The binder, an antibody Fv, covered a surface of the Nitratidesulfovibrio response regulator receiver protein formed by both ends of the chain, neighbouring strands and helix ends, and an aspartate-rich loop.

The target sequence was: MRALIVEDDALSARVLHLTLNTHFDTVCTDDAERSFSAYMQALDGDAPFDVVLLDLMLPGESGLTVLERIRTVETERGLTRVPVLVTTAVTDINIALRAFEQGHIAAYLVKPLDFDRLLAELRTLGLIQAA

The starting design was: VH: EVQLQESGPSLVKPSQTLSLTCSVTGDSVSSAKWSWIRKFPGNKLEYMGYILPEGNTNYHPSLKSRISITRDTSKNQYYLQLNSVTTEDTATYYCARTLSGYWGQGTSVTVSS VL: DIVLTQSPATLSVTPGDSVSLSCRASQSILNKLHWYQQKSHESPRLLIKYASTLLSGIPSRFSGSGSGTDFTLSINSVETEDFGMYFCQQTFGRVYTFGGGTKLEIK

A model of the two together, with the target as the first chain:
């Protein structure tokens, strides 16, 4: 399975990569345009991502824009929603509620990340096997 | 239209290296996931491994010490290298774009002295 | 490794019969199970991806069902061109595996 890590902080991206690389083939992207391009390239190559870790704080654009574009493509093409886990420093409850209600995210993980909780969410989704 | 064609030797001696080429037209070897699969006598299939658009590879654990999958974007080809072959490596070898309808015709390889 | 167990190993039928082929995974693989047909002297042909999604150009008499560990390929009213080998294959892990196959043969 493949994971897309959307994170503009190089250290955070590397830690997420090391945490997930035992279970997934990971791709890291650091802005909204590269993230959506990576999603589309994988989809069009018949090798779609099976999970997206999404930081809402990206250069230039909100990560919610990436999420909305992905969900739009899924609706237009009749695809099952890719699980999205938000990984962000943003604690605004209205943003979190929008991500769940409109973005259909699977989890909202506030930084600093609890990696045991991240792995537990992935297990709950069935994307990794229980230890 | 995506098309794949395997090429390489049909006969390899034990302990030698098997080298196969997949030539791809209609798509880029750097834009999709590309696979090698083999079919043994007795109709058993083995998924040998694949190369990702990022260049990373994953291999079947029974092959991990002997297998290499590489690509050349300028020739639009990707390759299988299987070291130290035995008669148990006798099979039909296929290249394919992963999880799609695009497969090569297959190439029969016999490992015999 | 994720082991896929196909049953039966051989299924003998008359054209017009309806059949079901079973694939069982050694662990949950969600819907990451795919079905292939291989006729003699041909490359494998992908029929169904993600348990139930029929590929373009595949006859509607083929259907797939299941999730988790138990998966079924169904052929409604078998035609003479349907005889051959059927394999399931999973993409849940980083290591992909095939089932042992089911041979569909004329009775």
């Amino acid at each position: 399975m493949r994971a897309l890590i959307v994170e503009d902080d190089a250290l955070s991206a590397r830690v997420l990569h090391l945490t997930l690389n035992t279970h997934f083939d990971t791709v890291c992207t650091d802005d909204a345009e590269r993230s959506f391009s990576a999603y589309m390239q994988a989809l069009d190559g018949d090798a779609p991502f099976d999970v997206v870790l999404l930081d809402l704080m990206l250069p230039g654009e909100s990560g919610l824009t990436v999420l909305e574009r992905i969900r739009t493509v899924e609706t237009e093409r009749g695809l099952t929603r890719v699980p999205v886990l938000v990984t962000t420093a943003v604690t605004d409850i209205n943003i979190a509620l929008r991500a769940f209600e409109q973005g259909h995210i699977a989890a909202y993980l506030v930084k600093p990340l609890d990696f045991d909780r991240l792995l537990a969410e992935l297990r709950t989704l069935g994307l990794i096997q229980a230890a | 239209e995506v098309q794949l064609q395997e090429s390489g030797p049909s006969l390899v001696k034990p302990s030698q290296t098997l080298s196969l080429t997949c030539s791809v037209t209609g798509d880029s070897v750097s834009s999709a996931k590309w696979s090698w699969i083999r079919k043994f006598p007795g109709n058993k299939l083995e998924y040998m491994g694949y190369i990702l658009p990022e260049g990373n590879t994953n291999y079947h654990p029974s092959l991990k010490s002997r297998i290499s999958i590489t690509r050349d974007t300028s020739k639009n080809q990707y390759y299988l290298q299987l070291n130290s072959v035995t008669t148990e490596d006798t099979a039909t070898y296929y290249c394919a774009r992963t999880l799609s309808g695009y497969w090569g015709q297959g190439t029969s390889v016999t490992v015999s002295s | 490794d994720i082991v896929l167990t196909q049953s039966p190993a051989t299924l003998s039928v008359t054209p017009g019969d309806s059949v079901s082929l079973s694939c069982r995974a050694s662990q949950s693989i969600l819907n990451k199970l795919h079905w292939y047909q291989q006729k003699s002297h041909e490359s494998p042909r992908l029929l169904i991806k993600y348990a139930s999604t029929l590929l373009s150009g595949i006859p509607s008499r083929f259907s797939g069902s299941g999730s988790g560990t138990d998966f079924t390929l169904s052929i409604n009213s078998v035609e003479t061109e349907d005889f051959g080998m059927y394999f399931c294959q999973q993409t849940f892990g980083r290591v992909y595996t095939f089932g042992g196959g089911t041979k569909l043969e004329i009775k």

Residues were numbered sequentially along each chain, without an antibody numbering scheme. All structures were predicted, and each effect came from comparing computed interfaces rather than from measurement.

The first variant combined heavy-chain Leu99Phe with light-chain Lys32Arg and was a far poorer predicted binder than the starting design. Arg32 kept the lysine's salt bridge to target Asp50, and Phe99, like the leucine, only grazed target Asp46. Hydrogen bonds were lost elsewhere, from heavy-chain Asn58 to target Asp25 and from light-chain Gly93 to target Met1, suggesting that the bulkier pair disturbed the fit.

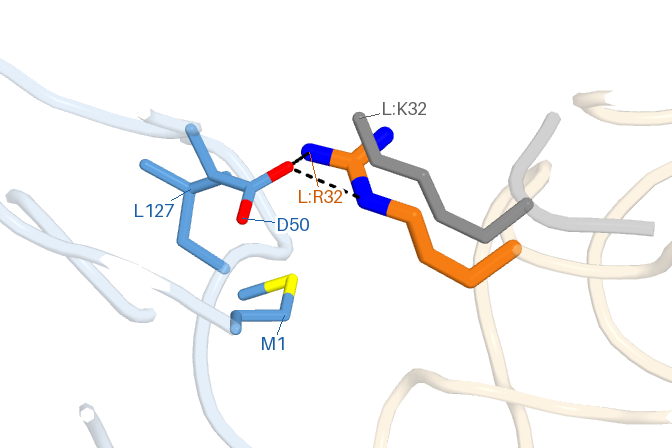
Light-chain Lys32Arg is shown with target Met1, Asp50 and Leu127, with the old side chain gray, the new one orange and target residues blue. Here and below, any dashes link polar atoms that lie close in one sampled model; the discussion ignores those that don't recur across predictions.

With heavy-chain Leu52Ala, the modelled interface deteriorated sharply. This CDR-H2 leucine had packed against target Arg2 and Asp25 on neighbouring strands. Alanine offered much less surface, but the variant could not be placed reliably, so its contacts were unknown.

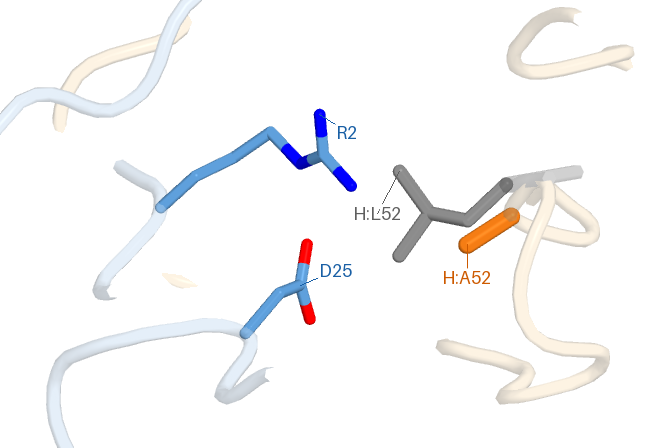
Heavy-chain Leu52Ala is shown with target Arg2 and Asp25.

Heavy-chain Lys33Leu, in CDR-H1, was predicted to be beneficial. The lysine had rested against target Ala47, whereas leucine packed against both Ala47 and Arg2. A nonpolar side chain probably suited the alanine's methyl group and avoided placing a positive charge beside the arginine. This variant became the working design.

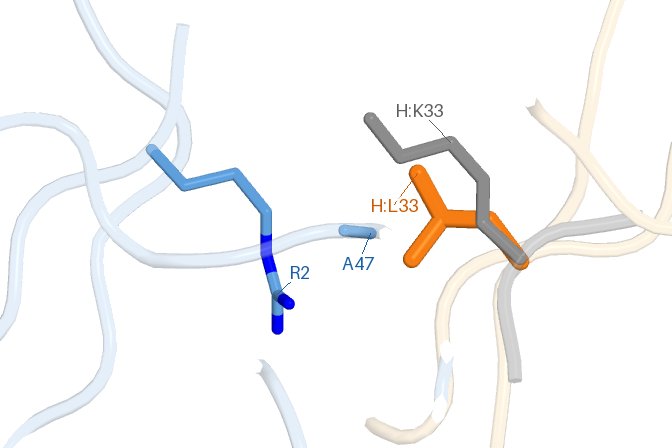
Heavy-chain Lys33Leu is shown with target Arg2 and Ala47.

For heavy-chain Leu52Phe with Arg97Tyr, the predicted effect was strongly negative. Phe52 reached target Arg2 as well as Asp25, while Tyr97, in CDR-H3, hydrogen-bonded to the target Asp44 backbone and lay against Gly45 and Asp46. However, target Asp46 lost its salt bridges to both heavy-chain Arg97 and light-chain Lys49. Aromatic packing may have been a poor exchange for charge pairing on this acidic loop.

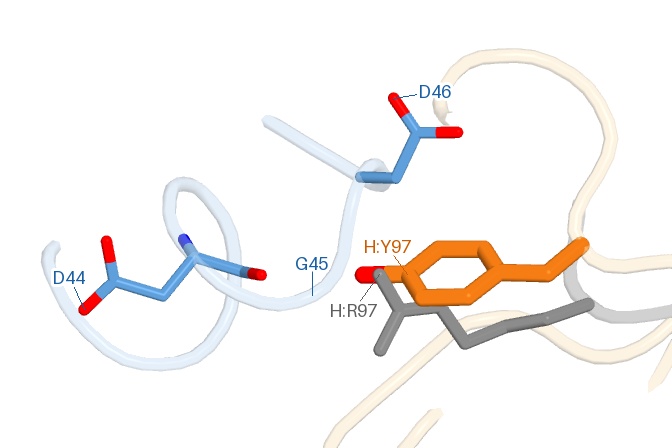
Heavy-chain Arg97Tyr is shown with target Asp44, Gly45 and Asp46.

Heavy-chain Ser31Thr and Leu33Tyr together made predicted binding much weaker. Threonine, like serine, merely brushed target Gln41 and Gly45. Tyrosine retained the leucine's packing, added contact with target Ala42 and hydrogen-bonded to Arg2. These apparent gains left the outcome unexplained.

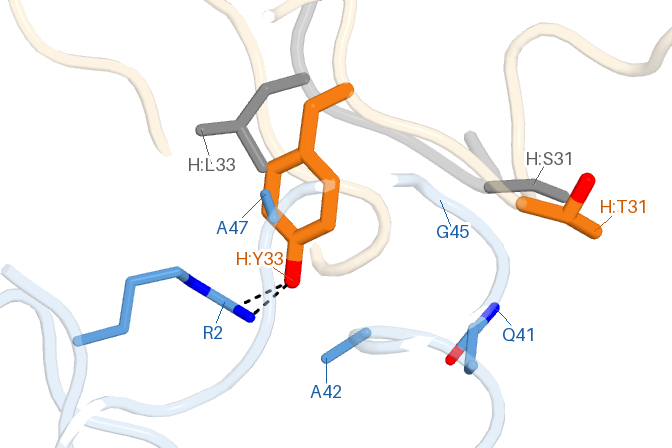
Heavy-chain Leu33Tyr and Ser31Thr are shown with target Arg2, Gln41, Ala42, Gly45 and Ala47.

The pairing of heavy-chain Arg97Asn with light-chain Arg94Gln was predicted to be highly deleterious. Asn97 lost the salt bridge to target Asp46 and scarcely reached the loop. Gln94, in CDR-L3, still hydrogen-bonded to the target backbone near the end of a helix, but replaced the salt bridge to Asp25 with a hydrogen bond. Removing positive charge opposite these aspartates was a plausible cause, although neither substitution was tested alone.

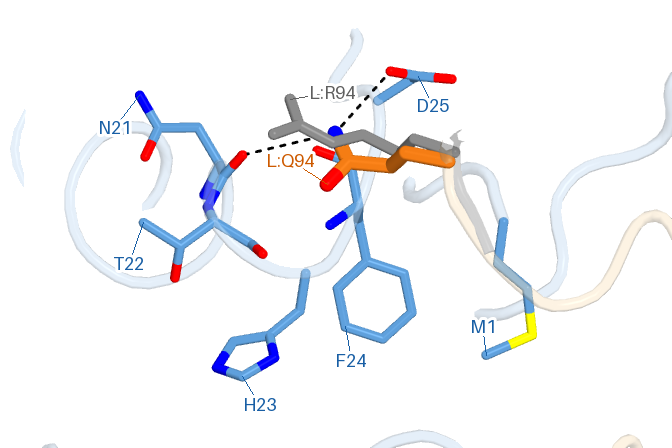
Light-chain Arg94Gln is shown with target Met1, Asn21, Thr22, His23, Phe24 and Asp25.

Heavy-chain Glu54Pro with light-chain Tyr50His gave a much poorer predicted binder. Glu54 had formed a salt bridge with target Arg2 and packed against Val27, while Tyr50 had lain only marginally against target Asp46 and Pro48. Proline could not pair with the arginine and may have constrained CDR-H2, but no dependable binding arrangement emerged to support this interpretation.

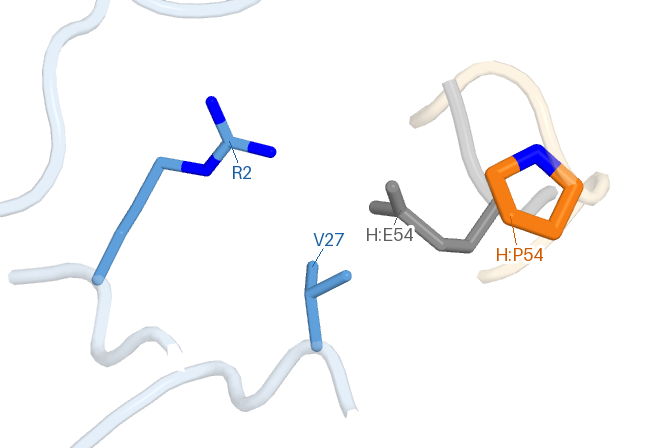
Heavy-chain Glu54Pro is shown with target Arg2 and Val27, with the variant superimposed on the earlier design's pose.

When light-chain Thr53Val and Phe92Tyr were introduced, the modelled interface improved. Neither residue at position 53 made a persistent target contact. Tyr92 kept the phenylalanine's backbone hydrogen bond to target Met1 and its packing on Met1 and Leu127. It also hydrogen-bonded to Gln129 and the backbone of Gly126, Leu127 and Ile128, and light-chain Ser28 gained a bond to the same Gln129. The added hydroxyl, well suited to exposed backbone at the target's C-terminus, was the likelier contributor, though it was not isolated. Both substitutions entered the working design.

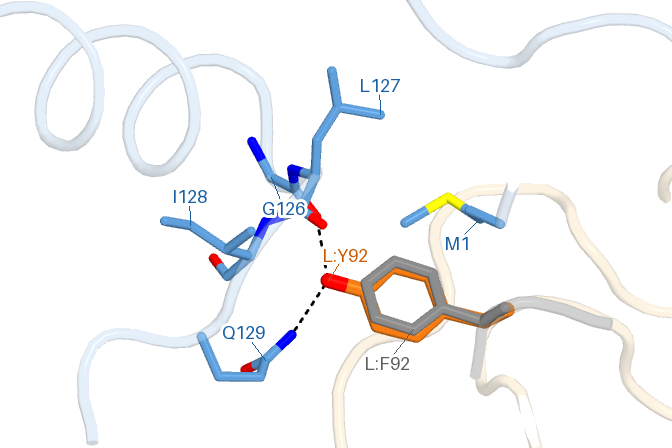
Light-chain Phe92Tyr is shown with target Met1, Gly126, Leu127, Ile128 and Gln129.

Heavy-chain Arg97Lys with Ser100Arg had a negative predicted effect. Lysine preserved the charge but only skirted target Asp44, Gly45 and Asp46, losing the salt bridge. Arg100 packed against Asp46, as serine had, and bonded to the Asp44 backbone, while the bridge from light-chain Lys49 to that loop disappeared. The placement of positive charge thus appeared to matter more than its amount.

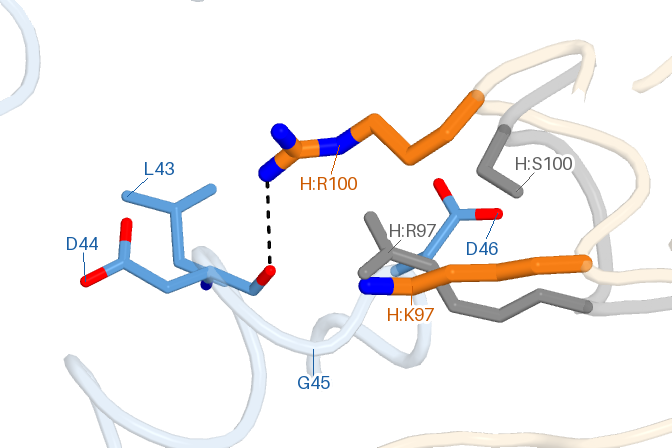
Heavy-chain Arg97Lys and Ser100Arg are shown with target Leu43, Asp44, Gly45 and Asp46.

Predicted binding was far weaker after light-chain Lys32Val and Arg94Asn. The original residues had formed salt bridges with target Asp50 and Asp25, respectively. The binder now adopted a different pose, in which Val32 just brushed the target's Asn94 and light-chain Asn94 had no consistent partner. The two basic residues had probably helped to orient the light chain.

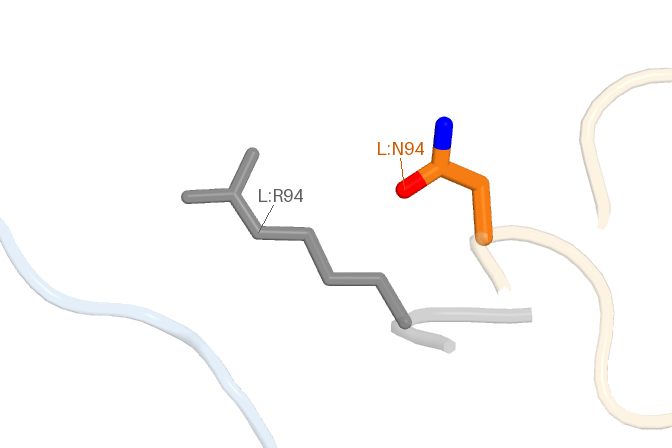
Light-chain Arg94Asn is shown with the old binder superimposed on the new pose, and no target residue lies close enough to be drawn.

Heavy-chain Leu33Lys and light-chain Tyr92Phe, which restored two starting residues, were predicted to be strongly deleterious. Lys33 still packed against target Ala47 but brought a like charge close to Arg2. Phe92 retained packing on target Met1 and Leu127 but lost the tyrosine's hydrogen bonds. Both changes agreed with the earlier interpretations, although their contributions could not be separated.

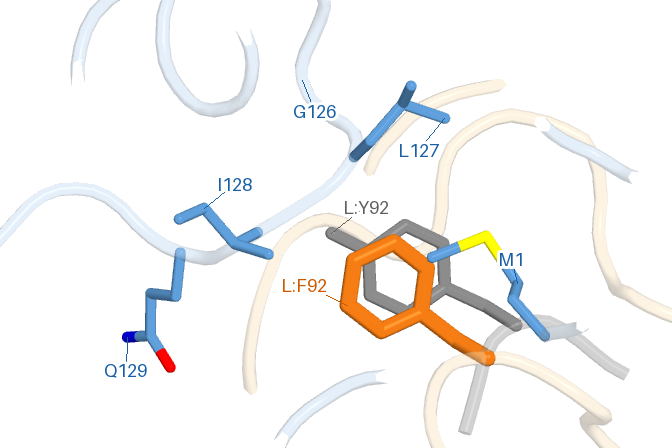
Light-chain Tyr92Phe is shown with target Met1, Gly126, Leu127, Ile128 and Gln129.

Heavy-chain Leu33Gln alone caused the modelled interface to deteriorate markedly. Glutamine maintained contact with target Ala47 but not Arg2, and heavy-chain Tyr50 replaced Asn56 in bonding to target Asp25. Because glutamine is uncharged, leucine's advantage seemed to involve its nonpolar character as well as the absence of repulsion.

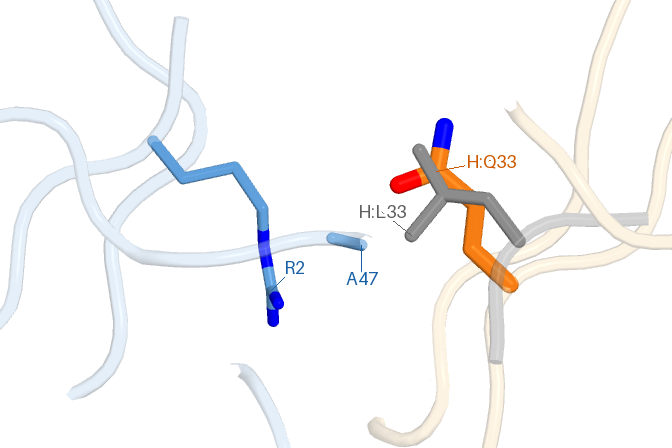
Heavy-chain Leu33Gln is shown with target Arg2 and Ala47.

The variant carrying heavy-chain Arg97Ser and Leu99Phe was a substantially poorer predicted binder. Serine made no lasting contact where arginine had paired with target Asp46. Phe99 packed against target Asp46 and Ala47 more closely than leucine had, but this apparently did not offset the lost salt bridge and the lost bonds from heavy-chain Asn56 and Asn58 to target Asp25.

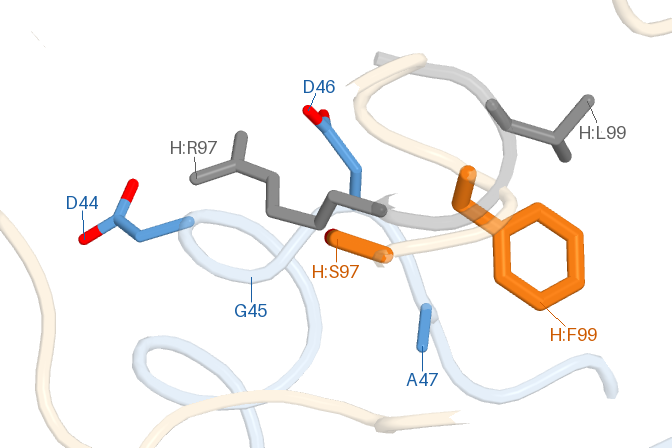
Heavy-chain Leu99Phe and Arg97Ser are shown with target Asp44, Gly45, Asp46 and Ala47.

For heavy-chain Leu99His, the predicted effect was negative. Histidine hydrogen-bonded to the backbone of target Asp46, which leucine had hardly contacted, but the salt bridge from light-chain Lys49 to that aspartate was lost. The exchange may have been unfavorable, and neither ring tried at position 99 had appeared in an improved variant.

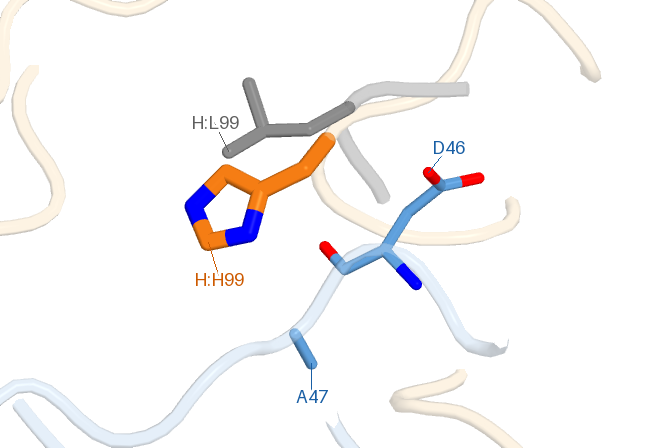
Heavy-chain Leu99His is shown with target Asp46 and Ala47.

Heavy-chain Leu52Ala with Thr98Gly made predicted binding stronger. Ala52 gave up close packing on target Asp25, and Gly98, like the threonine, remained peripheral to Asp46. Nearby, heavy-chain Leu33 gained a backbone hydrogen bond to target Gly45, Pro53 packed against target Gln41, and Tyr50 regained its bond to target Asp25. The variant improved despite losing the Leu33 contact with Arg2, the Asn58 bond to Asp25 and the Arg97 salt bridge to Asp46. Smaller residues may have let the heavy-chain loops settle differently against the target. Since Leu52Ala alone had been highly deleterious in the starting design, its effect apparently depended on Gly98, the earlier substitutions, or both. The pair was retained.

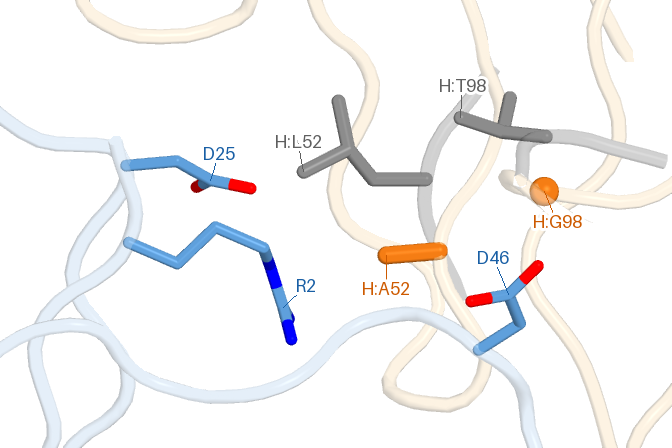
Heavy-chain Leu52Ala and Thr98Gly are shown with target Arg2, Asp25 and Asp46.

This variant was the best overall, with a confidently modelled interface and far stronger predicted binding than the starting design. It carried heavy-chain Lys33Leu, Leu52Ala and Thr98Gly, and light-chain Thr53Val and Phe92Tyr.

The final sequence was: VH: EVQLQESGPSLVKPSQTLSLTCSVTGDSVSSALWSWIRKFPGNKLEYMGYIAPEGNTNYHPSLKSRISITRDTSKNQYYLQLNSVTTEDTATYYCARGLSGYWGQGTSVTVSS VL: DIVLTQSPATLSVTPGDSVSLSCRASQSILNKLHWYQQKSHESPRLLIKYASVLLSGIPSRFSGSGSGTDFTLSINSVETEDFGMYFCQQTYGRVYTFGGGTKLEIK

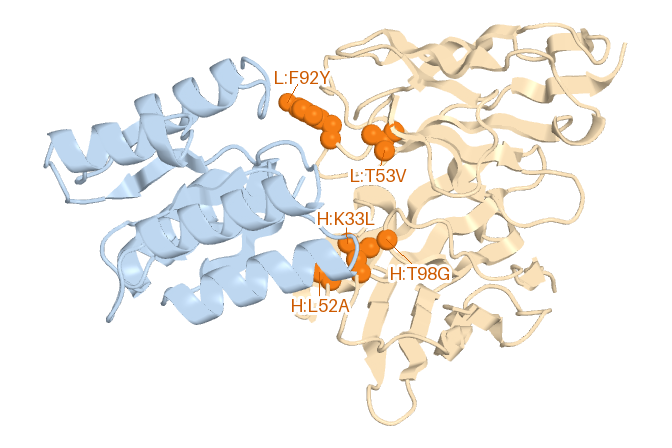
The final complex is shown with the target pale blue, the binder pale orange and the side chains that differ from the start as orange spheres.

Taken together, the predictions favored a binder that matched the target's charges and hydrogen-bonded to its exposed backbone. Salt bridges persisted from light-chain Lys32 and Arg94 to target Asp50 and Asp25 through the earlier improvements, although the best design held Asp25 by Arg94 packing and hydrogen bonds from heavy-chain Tyr50 and Asn56. Target Arg2 was matched by acidic heavy-chain Glu54. Beside target Ala47, heavy-chain position 33 was best filled by a medium-sized nonpolar residue. At the target's termini, the predictions favored light-chain Tyr92, whose ring could pack on Met1 and Leu127 while its hydroxyl engaged the C-terminal tail. Arginine remained preferred at heavy-chain position 97, where it finally bonded to the target Asp44 backbone, though every replacement had been accompanied by another substitution. Small residues at heavy-chain positions 52 and 98 were favored only as a pair in the improved background. The predictions disfavored lysine or glutamine at heavy-chain position 33, rings at heavy-chain position 99, and combinations that removed the charged residues facing the target's aspartates or Arg2, even when new contacts appeared in their place.